Mutating a nanobody against an hnRNP L-like protein

The target is heterogeneous nuclear ribonucleoprotein L-like isoform X2 from Dendronephthya gigantea.

Target sequence: MYSLKKESNPIPNPLHDTPPSRVIHCRAVADGTKETDLIGVLQPFGKITYVALLPKIRQALVEFEDIDSAVALVRFAQGNPIVLLGRQMYVNFSKSQEIKRLLNTKISIPAPRSLKSPNI

Starting nanobody, numbered sequentially along the chain: QVQLQESGGGLVQAGGSLRLSCAASGSISRFNSMGWYRQAPGKQRELVAVISKNAELYADSVKGRFTISRDNAKNTVYLQMDSLRPEDTAVYYCNALRVGGGTEDYWGQGTQVTVSS

The two are predicted to dock like this:
Amino acid sequence: MYSLKKESNPIPNPLHDTPPSRVIHCRAVADGTKETDLIGVLQPFGKITYVALLPKIRQALVEFEDIDSAVALVRFAQGNPIVLLGRQMYVNFSKSQEIKRLLNTKISIPAPRSLKSPNI
Amino acid sequence: QVQLQESGGGLVQAGGSLRLSCAASGSISRFNSMGWYRQAPGKQRELVAVISKNAELYADSVKGRFTISRDNAKNTVYLQMDSLRPEDTAVYYCNALRVGGGTEDYWGQGTQVTVSS
Repeated sequence: MYSLKKESNPIPNPLHDTPPSRVIHCRAVADGTKETDLIGVLQPFGKITYVALLPKIRQALVEFEDIDSAVALVRFAQGNPIVLLGRQMYVNFSKSQEIKRLLNTKISIPAPRSLKSPNI
Repeated sequence: QVQLQESGGGLVQAGGSLRLSCAASGSISRFNSMGWYRQAPGKQRELVAVISKNAELYADSVKGRFTISRDNAKNTVYLQMDSLRPEDTAVYYCNALRVGGGTEDYWGQGTQVTVSS
């Protein structure tokens, strides 16, 4: 058995450098993106249980019900751009503690219609 | 550890079909995702398809022509390739990912697919 890696790293966020998580950190989120836009492009990977859109810094946090969905998304994005409102969005695993800390510190970023408990 | 063995490659005329198989030496239900990649001479390896228990996902270049599937009882993942084109010529690699305390990435040795015009 062996592991094969490409000589160059073609993705912005290498899969093996960030521990896998049910929570996805999205970067370069297009200006004007709404929660429904984000869900629309990510829902094909699996059921989403929480979304936190951070428009001022053009980021988002998206929690899948199943880690398998998050893994599939990050793996797929390595070779296929995720495009949202005409702009490539970058995705990688997020730290679970990061989400809980943001929610516990009451970040002034609404999580309106798709809000579900992040403690699953 | 877990080993992946691809089979089903070969020479086929454009418009034809092939079915690739990836047999795992252990249970595939423990992998968080599995997939197929391909690498043509002089090019970088590219994703073809990914499967998890929640989704089957395809690169745009193969969407509608290729189908990924799995059989947990046989510990095997398949890639059905229809309407083959010369640009599909490549070595096809099976991949599996298992997460636990860390990330375990497994690759097969590859199987050659050659599509002649």

Every structure and outcome here is a computed prediction, untested by experiment.

1. The starting nanobody is our first template, and its T103, in CDR3, only grazes target P20. If we keep only variants that improve predicted binding, does T103I qualify? It does, and it becomes the template. Isoleucine rests against target H16 and P20, so a larger, nonpolar side chain probably fits these loop residues better in this setting.

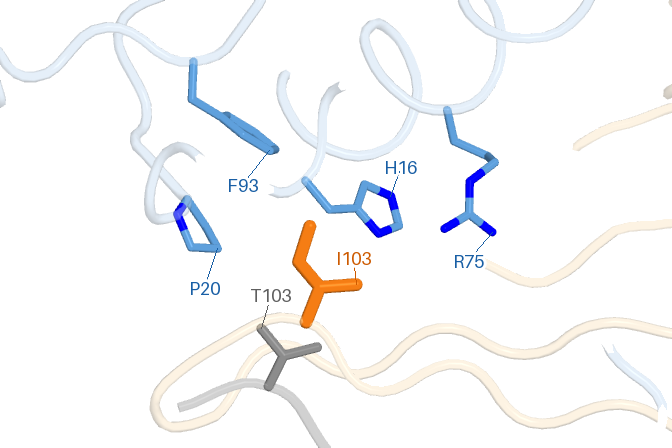
T103I near target H16, P20, R75 and F93, with the old side chain gray, the new one orange and target residues blue. These views use one predicted model apiece and draw its polar contacts as dashes; the discussion ignores those that don't recur across predictions.

2. Binder L97, also in CDR3, lies against V71 and R75 on a target helix. Is the L97Q variant predicted to bind more strongly than the template? No, far more weakly. The nanobody cannot be placed with confidence, so there are no new contacts to read. A polar amide is probably a poor partner for valine and the hydrocarbon stem of arginine.

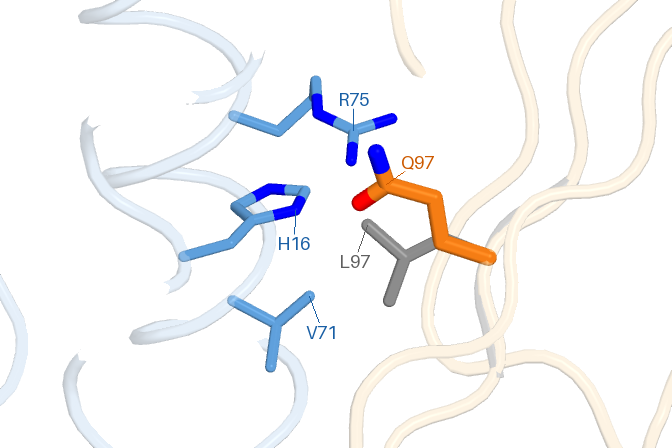
L97Q laid onto the template's pose, beside target H16, V71 and R75.

3. In the binder's CDR2, L57 sits against target F45 and F76, while A59 just brushes target F76 and N80. True or false: L57V + A59V would outperform the template in predicted binding? True, and both mutations carry forward. V57 keeps both phenylalanines, and V59 makes fuller contact with F76 and N80. The added nonpolar surface may help, though neither mutation can be credited alone.

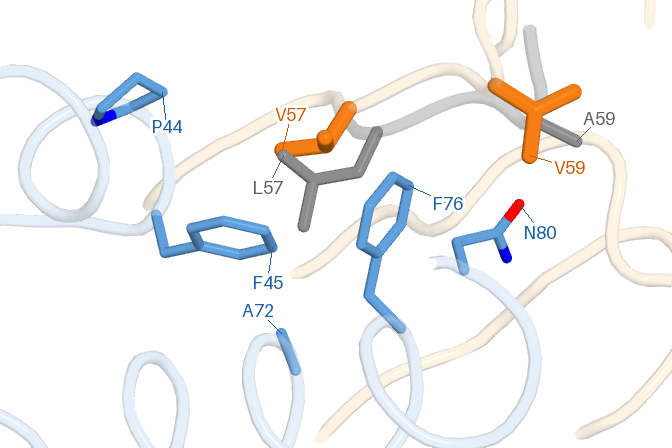
L57V + A59V with target P44, F45, A72, F76 and N80.

4. Binder L97 touches target V71 and R75, and binder D105 forms a salt bridge with that same arginine. If we introduce L97K + D105N, does predicted binding go down? Yes, it drops steeply, and no reliable pose emerges. Placing a positive charge beside R75 while removing its negative partner is a likely cause, but the two effects cannot be separated.

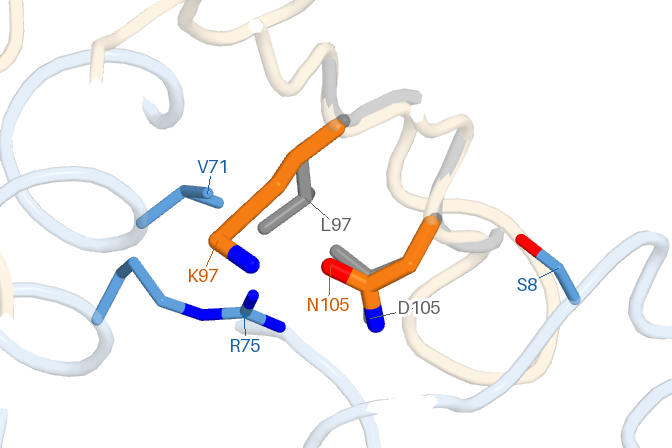
L97K + D105N laid onto the template's pose, beside target S8, V71 and R75.

5. In CDR2, binder N54 hydrogen-bonds to target D66 and S69, and binder Y58 hardly reaches target F76. Does N54M + Y58L earn a place by improving predicted binding? It doesn't; binding is expected to fall sharply. M54 leans on D66 without either hydrogen bond, and L58 stays marginal. The pose shifts, with binder V57 gaining target P44 and binder R45 losing target I11. The missing bonds plausibly matter, although Y58L may share the blame.

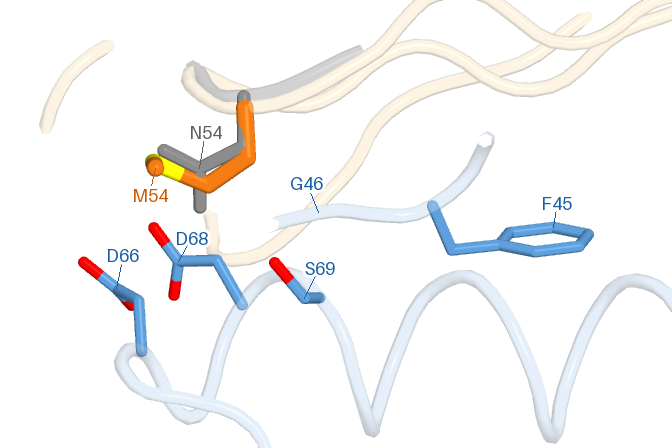
N54M with target F45, G46, D66, D68 and S69.

6. Binder G101, in CDR3, makes no lasting contact with the target. Is G101R a stronger predicted binder than the template? No, about equivalent, so glycine stays. Arginine finds no steady partner either, which may explain the small effect, even though binder W107 loses its contact with target I11.

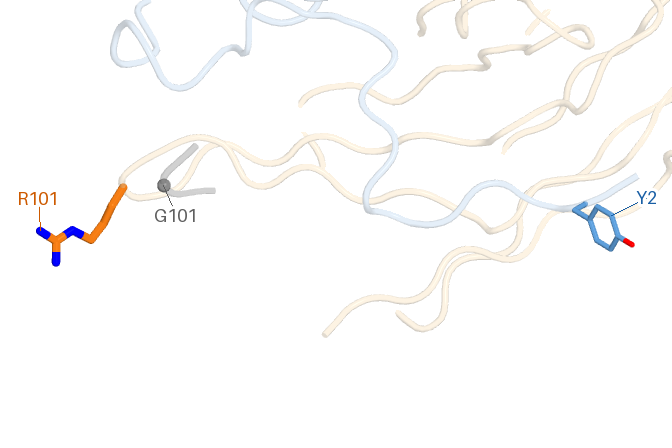
G101R with target Y2.

7. Binder Y58 still only skims target F76. True or false: Y58W would beat the template in modelled binding? False, it would underperform. The larger ring engages F76 no better, and binder R45 and W107 both lose target I11. The cost may be indirect, since the contacts at position 58 do not explain it.

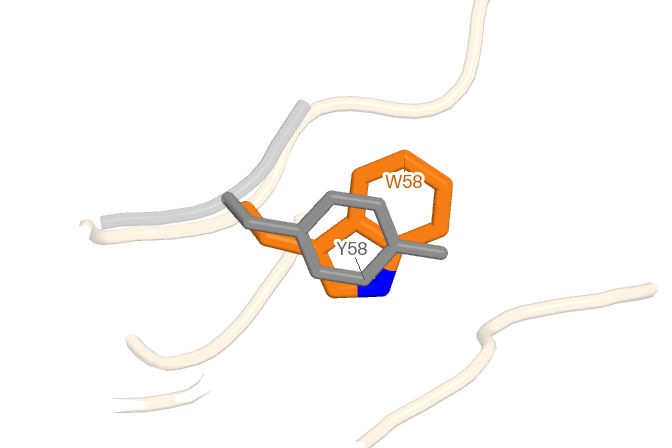
Y58W, with no target residue close enough to be drawn.

8. Binder A55, in CDR2, sets its methyl group against target F45. Does introducing A55G lower predicted binding? Yes, by a lot. Glycine loses F45 and merely grazes target P44, the pose moves, and binder N54 loses its hydrogen bond to target D66. Alanine probably supplies both a small hydrophobic contact and a stiffer backbone that holds its neighbor in place.

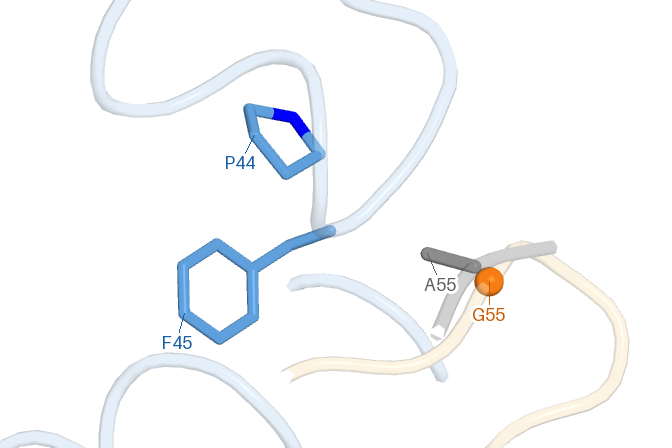
A55G with target P44 and F45.

9. Binder K53, in CDR2, forms salt bridges with target D66 and D68. With room only for predicted gains, do we keep K53R? We don't; modelled binding is essentially flat. Arginine bridges the same two aspartates, suggesting that this acidic patch accepts either way of presenting a positive charge.

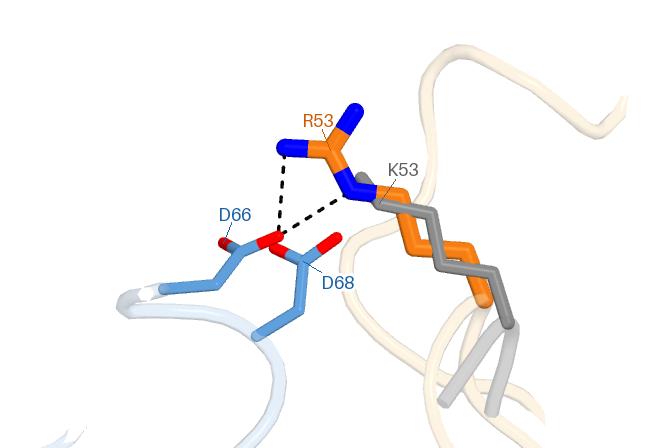
K53R with target D66 and D68.

10. Next door, binder S52 lightly touches target D68 and A72. Is the S52E variant expected to be a stronger binder than the template? No, a much weaker one, with no trustworthy pose. Glutamate may be too long for the space against the helix, and its negative charge would probably be repelled by D68.

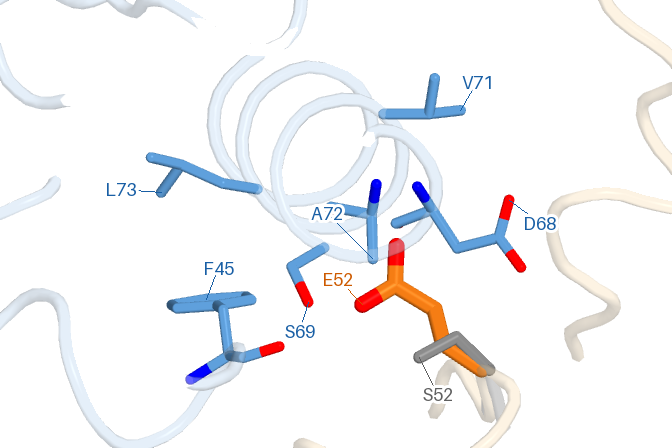
S52E laid onto the template's pose, among target F45, D68, S69, V71, A72 and L73.

11. Binder V57 contacts target F45 and F76, and in the current template binder I103 contacts target L15 and P20. True or false: V57I + I103L would outperform the template in predicted binding? False, the two would roughly tie, and the template stands. Both new residues keep those partners, and L103 adds target V71. However, the pose shifts, and binder N32, R45 and V59 lose target V71, I11 and F76, respectively. Gains and losses may cancel.

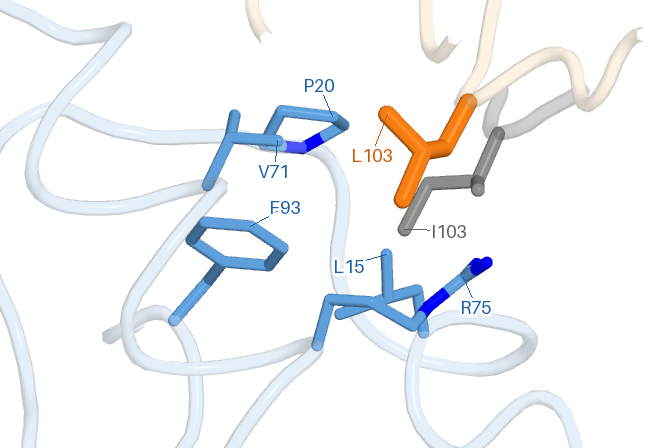
I103L with target L15, P20, V71, R75 and F93.

12. Return to binder L97, nestled against target V71 and R75. If we remove its side chain with L97G, does predicted binding go down? Yes, it plunges, and the placement of the nanobody becomes uncertain. Glycine adds no polar side chain or charge, so losing leucine's hydrophobic bulk is the simplest reading of all three variants at this position.

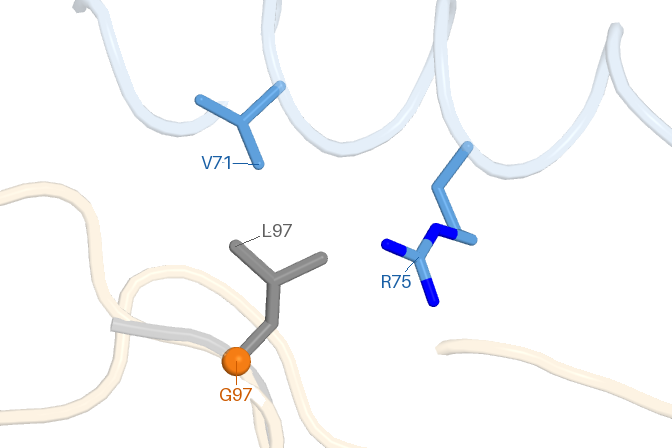
L97G laid onto the template's pose, beside target V71 and R75.

13. Binder N54 hydrogen-bonds to both target D66 and S69. Does N54S qualify as an improvement? It doesn't; predicted binding goes down. Serine keeps only the bond to S69, while binder N32 loses target V71 and binder V59 loses target F76. Serine seems too short to serve both partners, and the earlier methionine bonded to neither, which suggests that asparagine's reach and polarity both count.

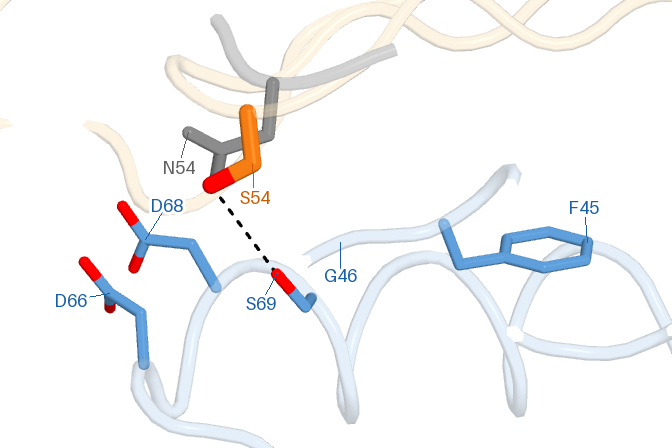
N54S with target F45, G46, D66, D68 and S69.

14. Binder S33, in CDR1, rests on target A72. Is S33I predicted to make a stronger binder than the template? Yes, stronger, and this variant becomes the template. Isoleucine spans target V71, A72 and R75. The pose adjusts, and binder N32, R45 and V50 give up close contact with target V71, I11 and A72, respectively. Broader nonpolar coverage of the helix apparently outweighs those losses.

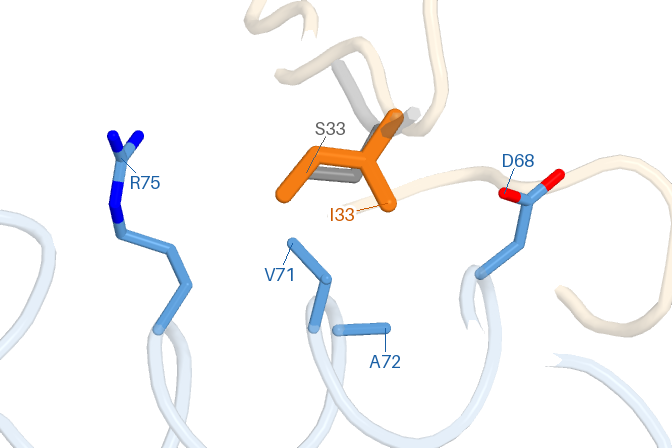
S33I with target D68, V71, A72 and R75.

15. Binder V50, in CDR2, now makes only glancing contact with target A72. True or false: V50G would surpass the template in computed binding? False, it would fall far short. Glycine has no steady contact, and the pose shifts. Binder I33 loses target V71 and binder I103 loses target P20, although binder N32, K53 and V59 settle against target V71, D68 and N80, respectively. Valine may support the shape of the binding surface while touching little of the target itself.

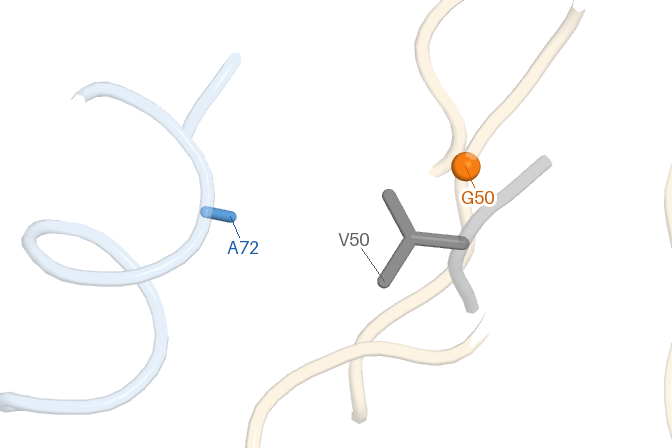
V50G with target A72.

16. Binder I103 lies against target L15 and P20. If we restore the original residue with I103T, does predicted binding go down? No, it holds about steady, and without a gain the template keeps isoleucine. Threonine only brushes target N13, L15 and H16, but binder V99 picks up target V71, which may compensate. The value of a mutation can evidently depend on the rest of the design.

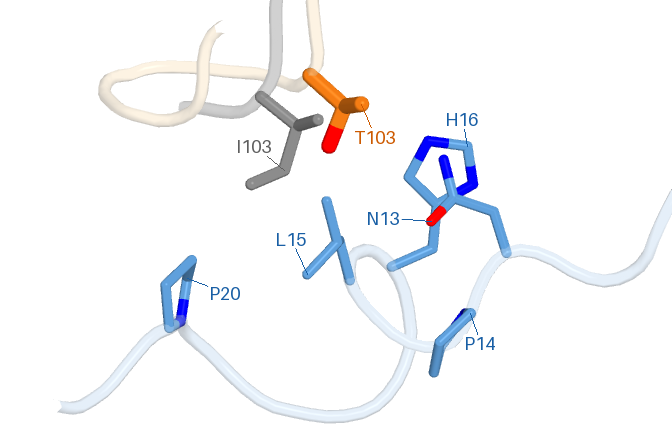
I103T with target N13, P14, L15, H16 and P20.

The best design is variant 14, carrying S33I + L57V + A59V + T103I. It is predicted to bind far better than the starting nanobody, with a confidently modelled interface.

Final sequence: QVQLQESGGGLVQAGGSLRLSCAASGSISRFNIMGWYRQAPGKQRELVAVISKNAEVYVDSVKGRFTISRDNAKNTVYLQMDSLRPEDTAVYYCNALRVGGGIEDYWGQGTQVTVSS

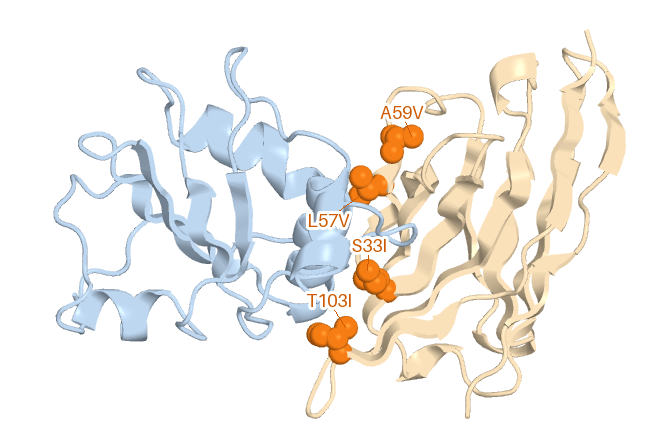
The whole final complex, with the target pale blue, the binder pale orange and the side chains that differ from the start as orange spheres.

The predictions favor a binder that covers this target's helical surface with nonpolar side chains. Binder I33 and L97 between them cover target V71, A72 and R75, while binder L47, A55 and V57 cover target F45 and F76. Valines at binder positions 57 and 59 help when introduced together. Binder V99 and I103 reach the target loop around P20, though position 103 proves tolerant in later templates.

They also favor matched polar partners. Target D66, D68 and S69 are served by a positive residue at binder position 53, either lysine or arginine, and by hydrogen bonds from binder N32 and N54. Target R75 takes a salt bridge from binder D105 and hydrogen bonds from binder Y37 and N95.

On the binder, the predictions argue against replacing L97 with a polar residue or glycine, giving up either hydrogen bond of N54, putting glutamate at 52 or tryptophan at 58, and trimming V50 or A55 to glycine.